# Reading a nanobody's interface with a Pirellulaceae acylphosphatase

Target acylphosphatase: MSAPTTAKQYEVYYSGRVQGVGFRANARHISRRYVVTGFVRNLPDGRVHLLAEGEKEHVEQFLADIADSMAGNITAAHQSTAPASGKYVAFSIA

Starting nanobody: QVQLQESGGGLVQAGGSLRLSCAASGRTENTYMMGWFRQAPGKEREFVAAILLSDGSTNYADSVKGRFTISRDNAKNTVYLQMNSLKPEDTAVYYCAAVADGEDGNDDVYWGQGTQVTVSS

Predicted structure:
Amino acid sequence: MSAPTTAKQYEVYYSGRVQGVGFRANARHISRRYVVTGFVRNLPDGRVHLLAEGEKEHVEQFLADIADSMAGNITAAHQSTAPASGKYVAFSIA
Amino acid sequence: QVQLQESGGGLVQAGGSLRLSCAASGRTENTYMMGWFRQAPGKEREFVAAILLSDGSTNYADSVKGRFTISRDNAKNTVYLQMNSLKPEDTAVYYCAAVADGEDGNDDVYWGQGTQVTVSS
Repeated sequence: MSAPTTAKQYEVYYSGRVQGVGFRANARHISRRYVVTGFVRNLPDGRVHLLAEGEKEHVEQFLADIADSMAGNITAAHQSTAPASGKYVAFSIA
Repeated sequence: QVQLQESGGGLVQAGGSLRLSCAASGRTENTYMMGWFRQAPGKEREFVAAILLSDGSTNYADSVKGRFTISRDNAKNTVYLQMNSLKPEDTAVYYCAAVADGEDGNDDVYWGQGTQVTVSS
């Protein structure tokens, strides 16, 4: 009865021991369980930058799975949302 | 490589329906997601719908929710886009896309040649 969910873009910056620990490969692996597109990449400042688009609930579960799997490595995550751009075809390591 | 062949496009009056098909062939064993994009004249290509081949989960652009349904036939490596309540704004070339796991963790993306959908008022 509720209105259909809106496709969303989630952008997350992860801090902690997140580079060189398989973070990007893990995120890509997890993405295969969801209809999500976007990217995950290392930043020069040591953070991991992730952008994901899809149905709100799918993207939120995708991000929750990443948080669960990397909980020992993440010290901070800064998240923002926007309407989905619709320009990504896959979820890939950038 | 994966080859994609779209079909089912055409001319239809506003309010009408069309069903697009996309048949995948070739080396399809690593394909995990398929979907539809569209491009109207003078516009950038935009996402329409996608389906995850493992469990059938779907995602739709807001502009088509409630009107379009993506589905698949696992046995035939074919996905469909059922388009109902068509509007002139849906006029575009519709492209099928397939995403496969590539080597070294890269994704391979394959595109069909496109099928024209024209919705007259």

The site ran from the target's helical Arg28 and Arg32, which faced the binder's acidic CDR3, past Val35 to a strand bearing Glu53 and Glu55, near CDR2. The binder's framework covered the target loop containing Gly86, Tyr88 and Val89. Numbering is sequential along each chain, with no antibody scheme applied. All structures and binding effects here were computed, not measured.

## The acidic strand and the arginine pair

The first design combined N59R and G105D, and computed binding went up. Binder Arg59 kept asparagine's packing against target Val35 and Gly54 while adding a salt bridge to Glu53 and a hydrogen bond to Thr37. Binder Asp105 added a salt bridge to target Arg28 and packing against Ile93. Both charges plausibly suited their surroundings, though neither was tested alone. This became the working design.

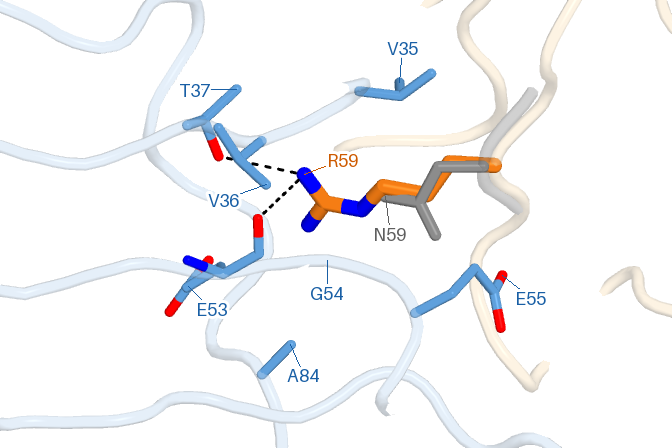
N59R beside target Val35, Thr37 and Glu53, with the old side chain gray, the new one orange and target residues blue. In every panel, a dashed line is a polar contact in that particular model; only those that persist from model to model count as bonds in the text.

With D55N and the reversions R59N and D105G, computed binding went down. The new salt bridges to target Glu53 and Arg28 disappeared, probably explaining the decline, while binder Asn55 only grazed target Arg33. The working design stood.

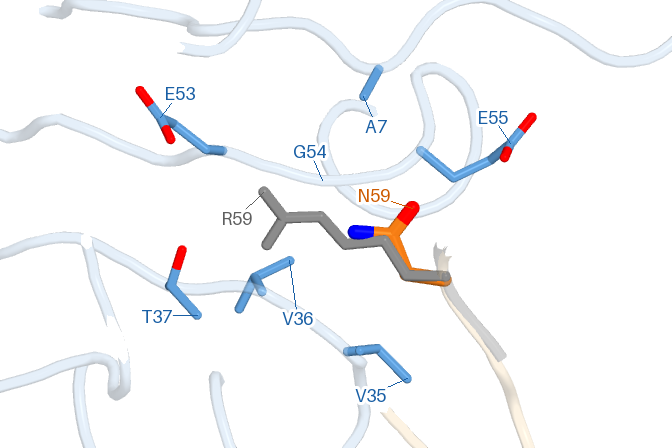
R59N near target Val35, Glu53 and Gly54.

D101E raised computed binding and was carried forward. The binder's aspartate had bridged target Arg28 and Arg32, whereas the longer glutamate bridged only Arg32 and packed against it. That packing may have helped, but other contacts were lost, including binder Tyr32's hydrogen bond to target Arg32, so the gain had no clear explanation.

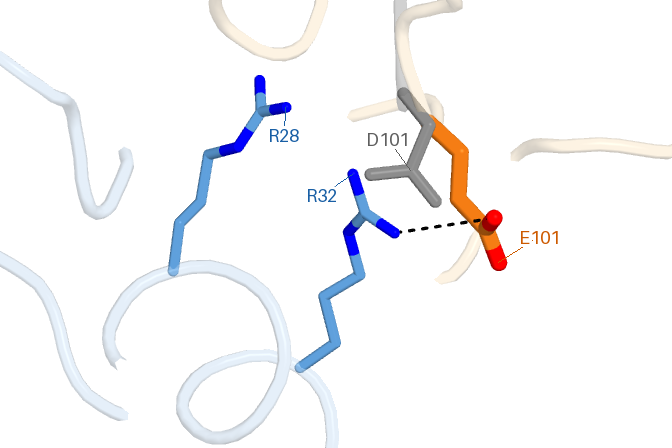
D101E with target Arg28 and Arg32.

Together, N106Q, D107T and D108I left computed binding about level and were not kept. Binder Thr107 traded aspartate's salt bridges for a hydrogen bond to the target's Phe91 backbone and packing on Ser92. Binder Gln106 lost asparagine's hold on target Ser92 and Ile93, and position 108 stayed unengaged. Binder Glu101 picked up a salt bridge to target Arg28, perhaps compensating.

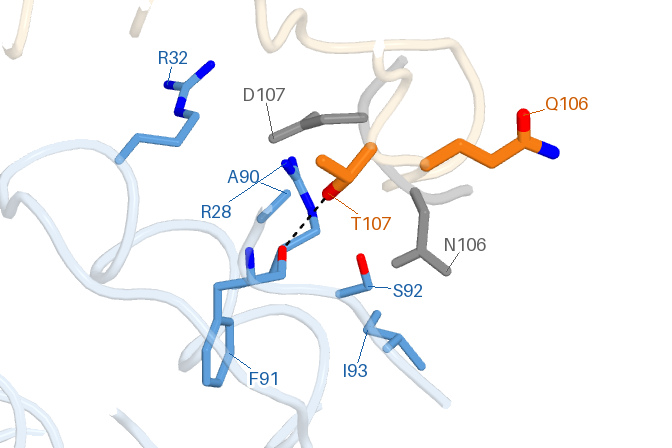
D107T and N106Q near target Arg28, Phe91, Ser92 and Ile93.

## Around target Val35 and the neighboring helix

Computed binding went down with S57N, which was dropped. Serine and asparagine alike only brushed target Val35, so the contacts did not explain the cost of this CDR2 substitution.

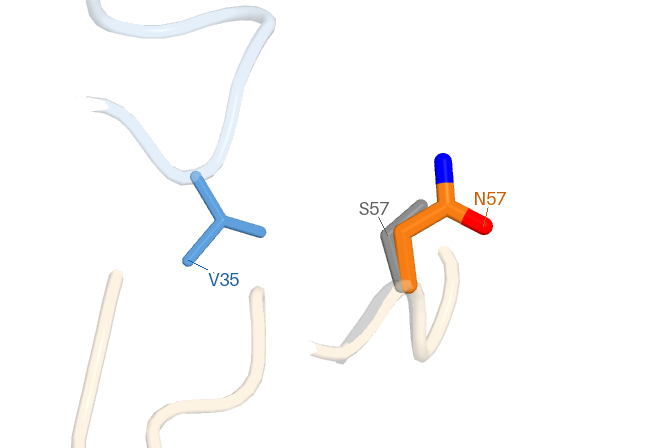
S57N beside target Val35.

The design with Y32R, D104W and D107R sent computed binding sharply down and was discarded. Binder Tyr32 had rested on target Arg32, Asp104 had skimmed Arg28, and Asp107 had paired with both arginines. The variant could not be placed reliably. Repulsion between the added arginines and this positive patch was plausible, but no substitution could be singled out.

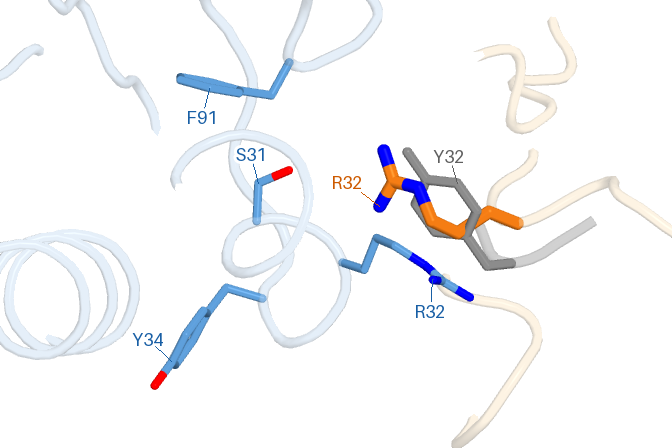
Y32R near target Arg32, Tyr34 and Phe91.

D107T alone made little difference to computed binding, so the working design kept Asp107. Threonine again exchanged the salt bridges for a hydrogen bond to the target's Phe91 backbone, and binder Glu101 again engaged target Arg28. A neighboring acid seemed able to cover for the missing charge.

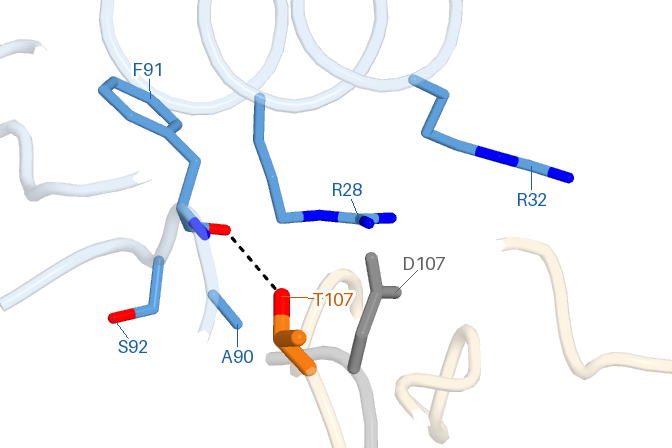
D107T among target Arg28, Arg32 and Phe91.

Combining M33K, D105G and N106Q drove computed binding far down, and none was retained. Binder Met33 had packed on target Val35, whereas lysine hydrogen-bonded to the Val36 backbone, putting a charge beside a nonpolar patch. Binder Gly105 and Gln106 preserved hydrogen bonds to target Arg28 and Ile93, respectively, but Arg59 lost its salt bridge to target Glu53. Each substitution's share was unresolved.

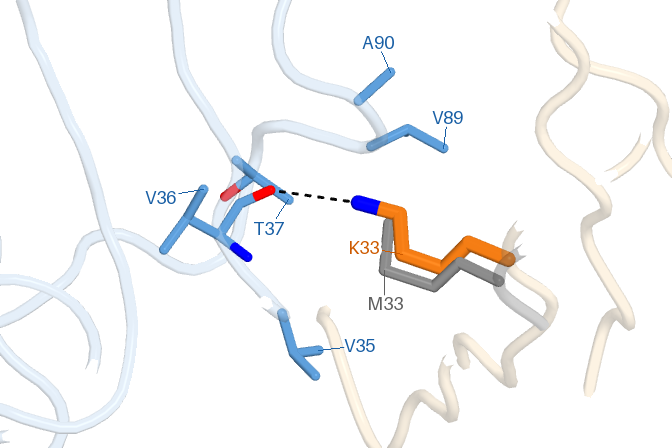
M33K beside target Val35, Val36 and Thr37.

## CDR3 along the target's C-terminal strand

On its own, N106Q also brought computed binding steeply down and was rejected. Binder Asn106 had lain against target Ser92 and Ile93, bonding to the latter's backbone. Glutamine gave this up for a hydrogen bond from its own backbone to target Arg28. The shorter amide may have fitted better here, but N106Q had been tolerated alongside D107T and D108I, so its cost apparently depended on its neighbors.

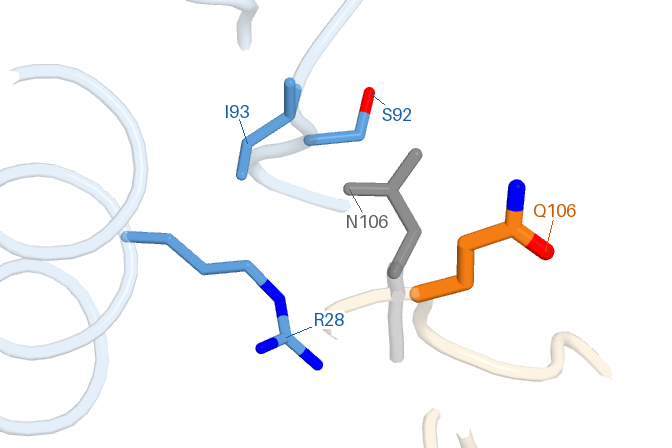
N106Q with target Arg28, Ser92 and Ile93.

Computed binding fell a long way with D107W, leaving the working design unchanged. Tryptophan replaced the salt bridges with packing on target Arg28, Arg32 and Ala90 and a hydrogen bond to the Phe91 backbone. Since threonine had shed the same charge harmlessly, bulk was the likelier problem.

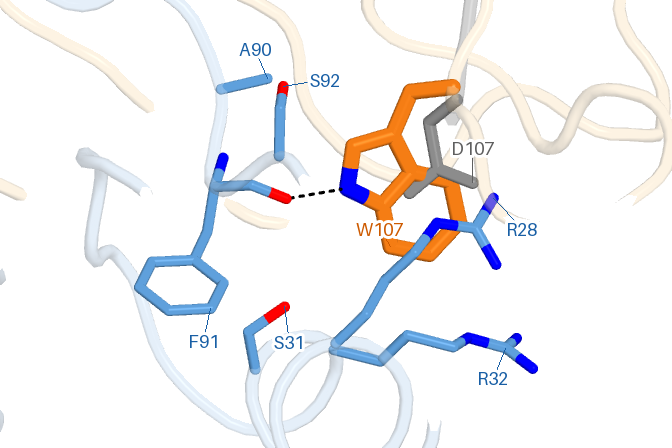
D107W among target Arg28, Arg32, Ala90 and Phe91.

L52T, E101L and D107S together produced a large drop in computed binding and were set aside. No dependable model of the complex emerged. Binder Leu52 had packed against target Arg33 and Tyr34, while Glu101 and Asp107 had supplied the salt bridges to the arginine pair. Removing both acids may have left neither position able to compensate, though the smaller, more polar Thr52 could also have mattered.

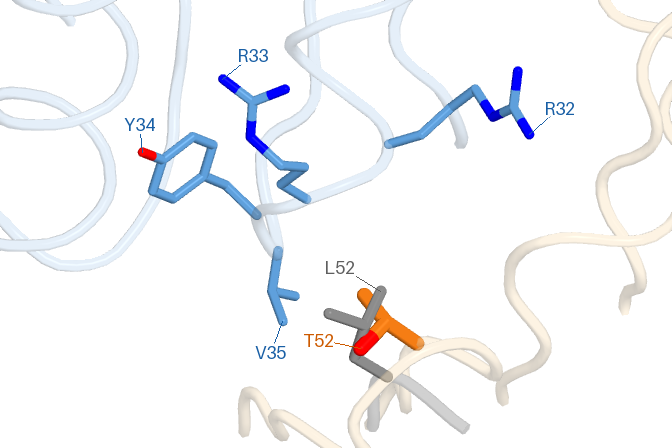
L52T near target Arg33, Tyr34 and Val35.

With E101D, D104G and D107T, computed binding went up, giving a new working design. Binder Asp101 bridged target Arg28 as well as Arg32. Thr107, in place of its predecessor's salt bridges, hydrogen-bonded to target Arg28 and the Phe91 backbone and packed on Ser92. Binder Gly104 made no lasting contact, where aspartate had made only a marginal one. Earlier, glutamate had beaten aspartate at 101 and D107T had been neutral, so the gain may have come from their pairing or from glycine letting the loop settle differently.

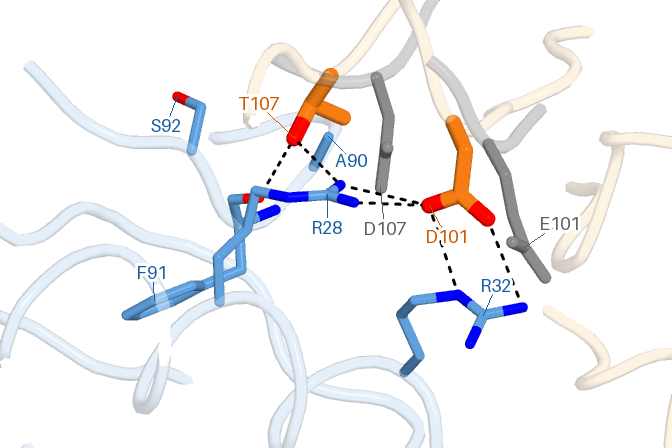
D107T and E101D with target Arg28, Arg32, Phe91 and Ser92.

## The nonpolar contacts of CDR1 and CDR2

A design carrying L52I, S57T and T107M took computed binding far down and was abandoned. Its placement was too uncertain to read contacts from. Isoleucine's branching may have disturbed leucine's fit on target Arg33 and Tyr34, and methionine lacked the hydroxyl that binder Thr107 offered for hydrogen bonding. Binder Ser57 had made little contact.

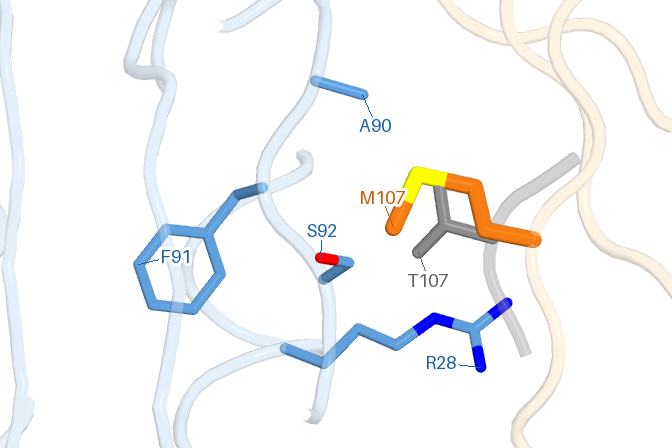
T107M near target Arg28, Phe91 and Ser92.

After M33P, computed binding went down heavily, so methionine stayed. No trustworthy complex was predicted. Proline probably could not reproduce methionine's packing on target Val35, and its ring may have distorted the binder's backbone.

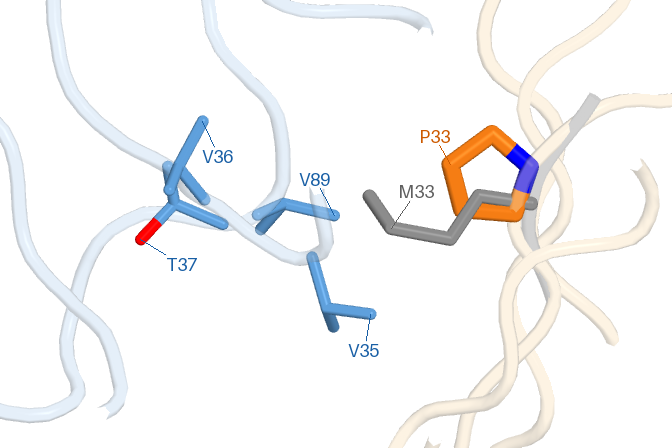
M33P laid onto the earlier design's pose, near target Val35, Val36 and Val89.

## The acids facing target Arg28 and Arg32

A50G, D105E and T107D lowered computed binding and were not adopted. Binder position 50 remained at the fringe of target Val35, and Glu105 lacked aspartate's packing on target Ala25. Binder Asp107 recovered its salt bridges but gave up threonine's contacts with target Phe91 and Ser92. Extra charge pairing was apparently not enough in this combination.

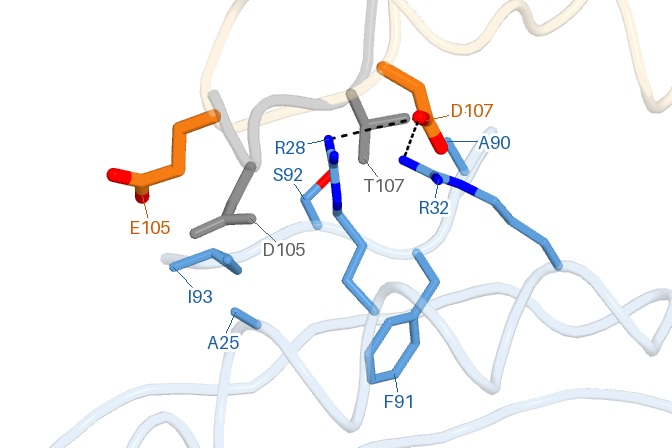
T107D and D105E near target Ala25, Arg28, Arg32 and Ile93.

Computed binding went down with D101Q, which was not kept either. The neutral amide offered a hydrogen bond to target Arg32 where aspartate had bridged both arginines, and binder Thr107 lost its contacts with target Arg28 and Ser92. Although binder Asp105 regained a salt bridge to Arg28, the patch seemed to favor an acid at 101.

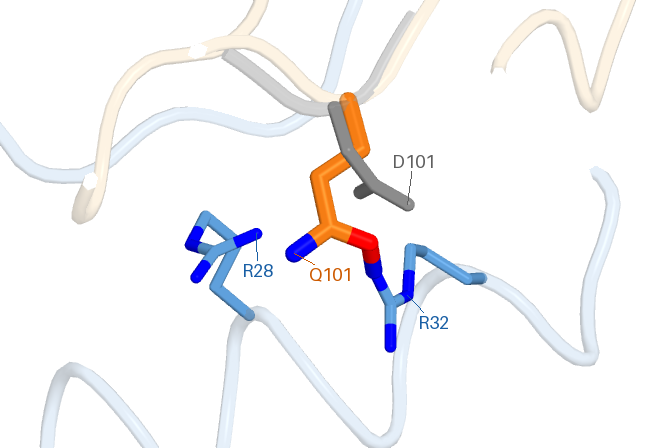
D101Q with target Arg28 and Arg32.

## The whole interface

The best design carried N59R, D104G, G105D and D107T, with position 101 back at its original aspartate. Its computed binding was far above the start's, and its interface was predicted with confidence.

Final sequence: QVQLQESGGGLVQAGGSLRLSCAASGRTENTYMMGWFRQAPGKEREFVAAILLSDGSTRYADSVKGRFTISRDNAKNTVYLQMNSLKPEDTAVYYCAAVADGEGDNTDVYWGQGTQVTVSS

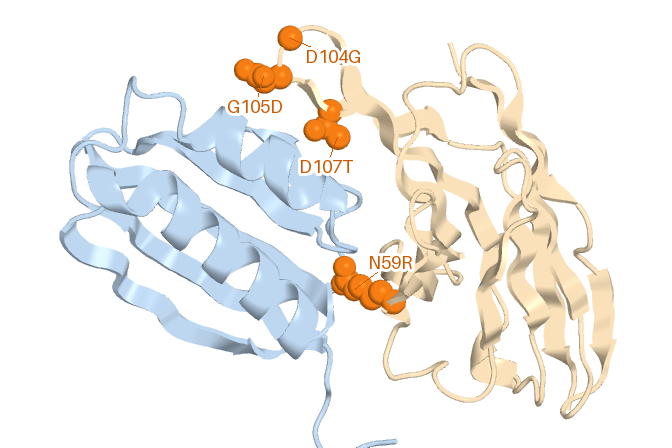
The final complex, with the target pale blue, the binder pale orange and side chains that differ from the start as orange spheres.

The predictions favored a binder with an acid at 101 facing target Arg28 and Arg32, and with Arg59 by the acidic strand and Asp105 by the helix, which had arrived together. Position 107 suited a compact polar residue, either aspartate or, with Asp101 and Gly104, threonine. Met33 and Leu52 supplied nonpolar packing around target Arg33 to Val35, and Ser57 and Asn106 were best left alone. Binder Phe37, Phe47, Val109 and Trp111 covered the target's Gly86 to Val89 loop, although they were never varied.

The predictions disfavored bulk at 107, proline at 33, and combinations that brought positive charge toward the target's arginine pair or removed the acids from both 101 and 107.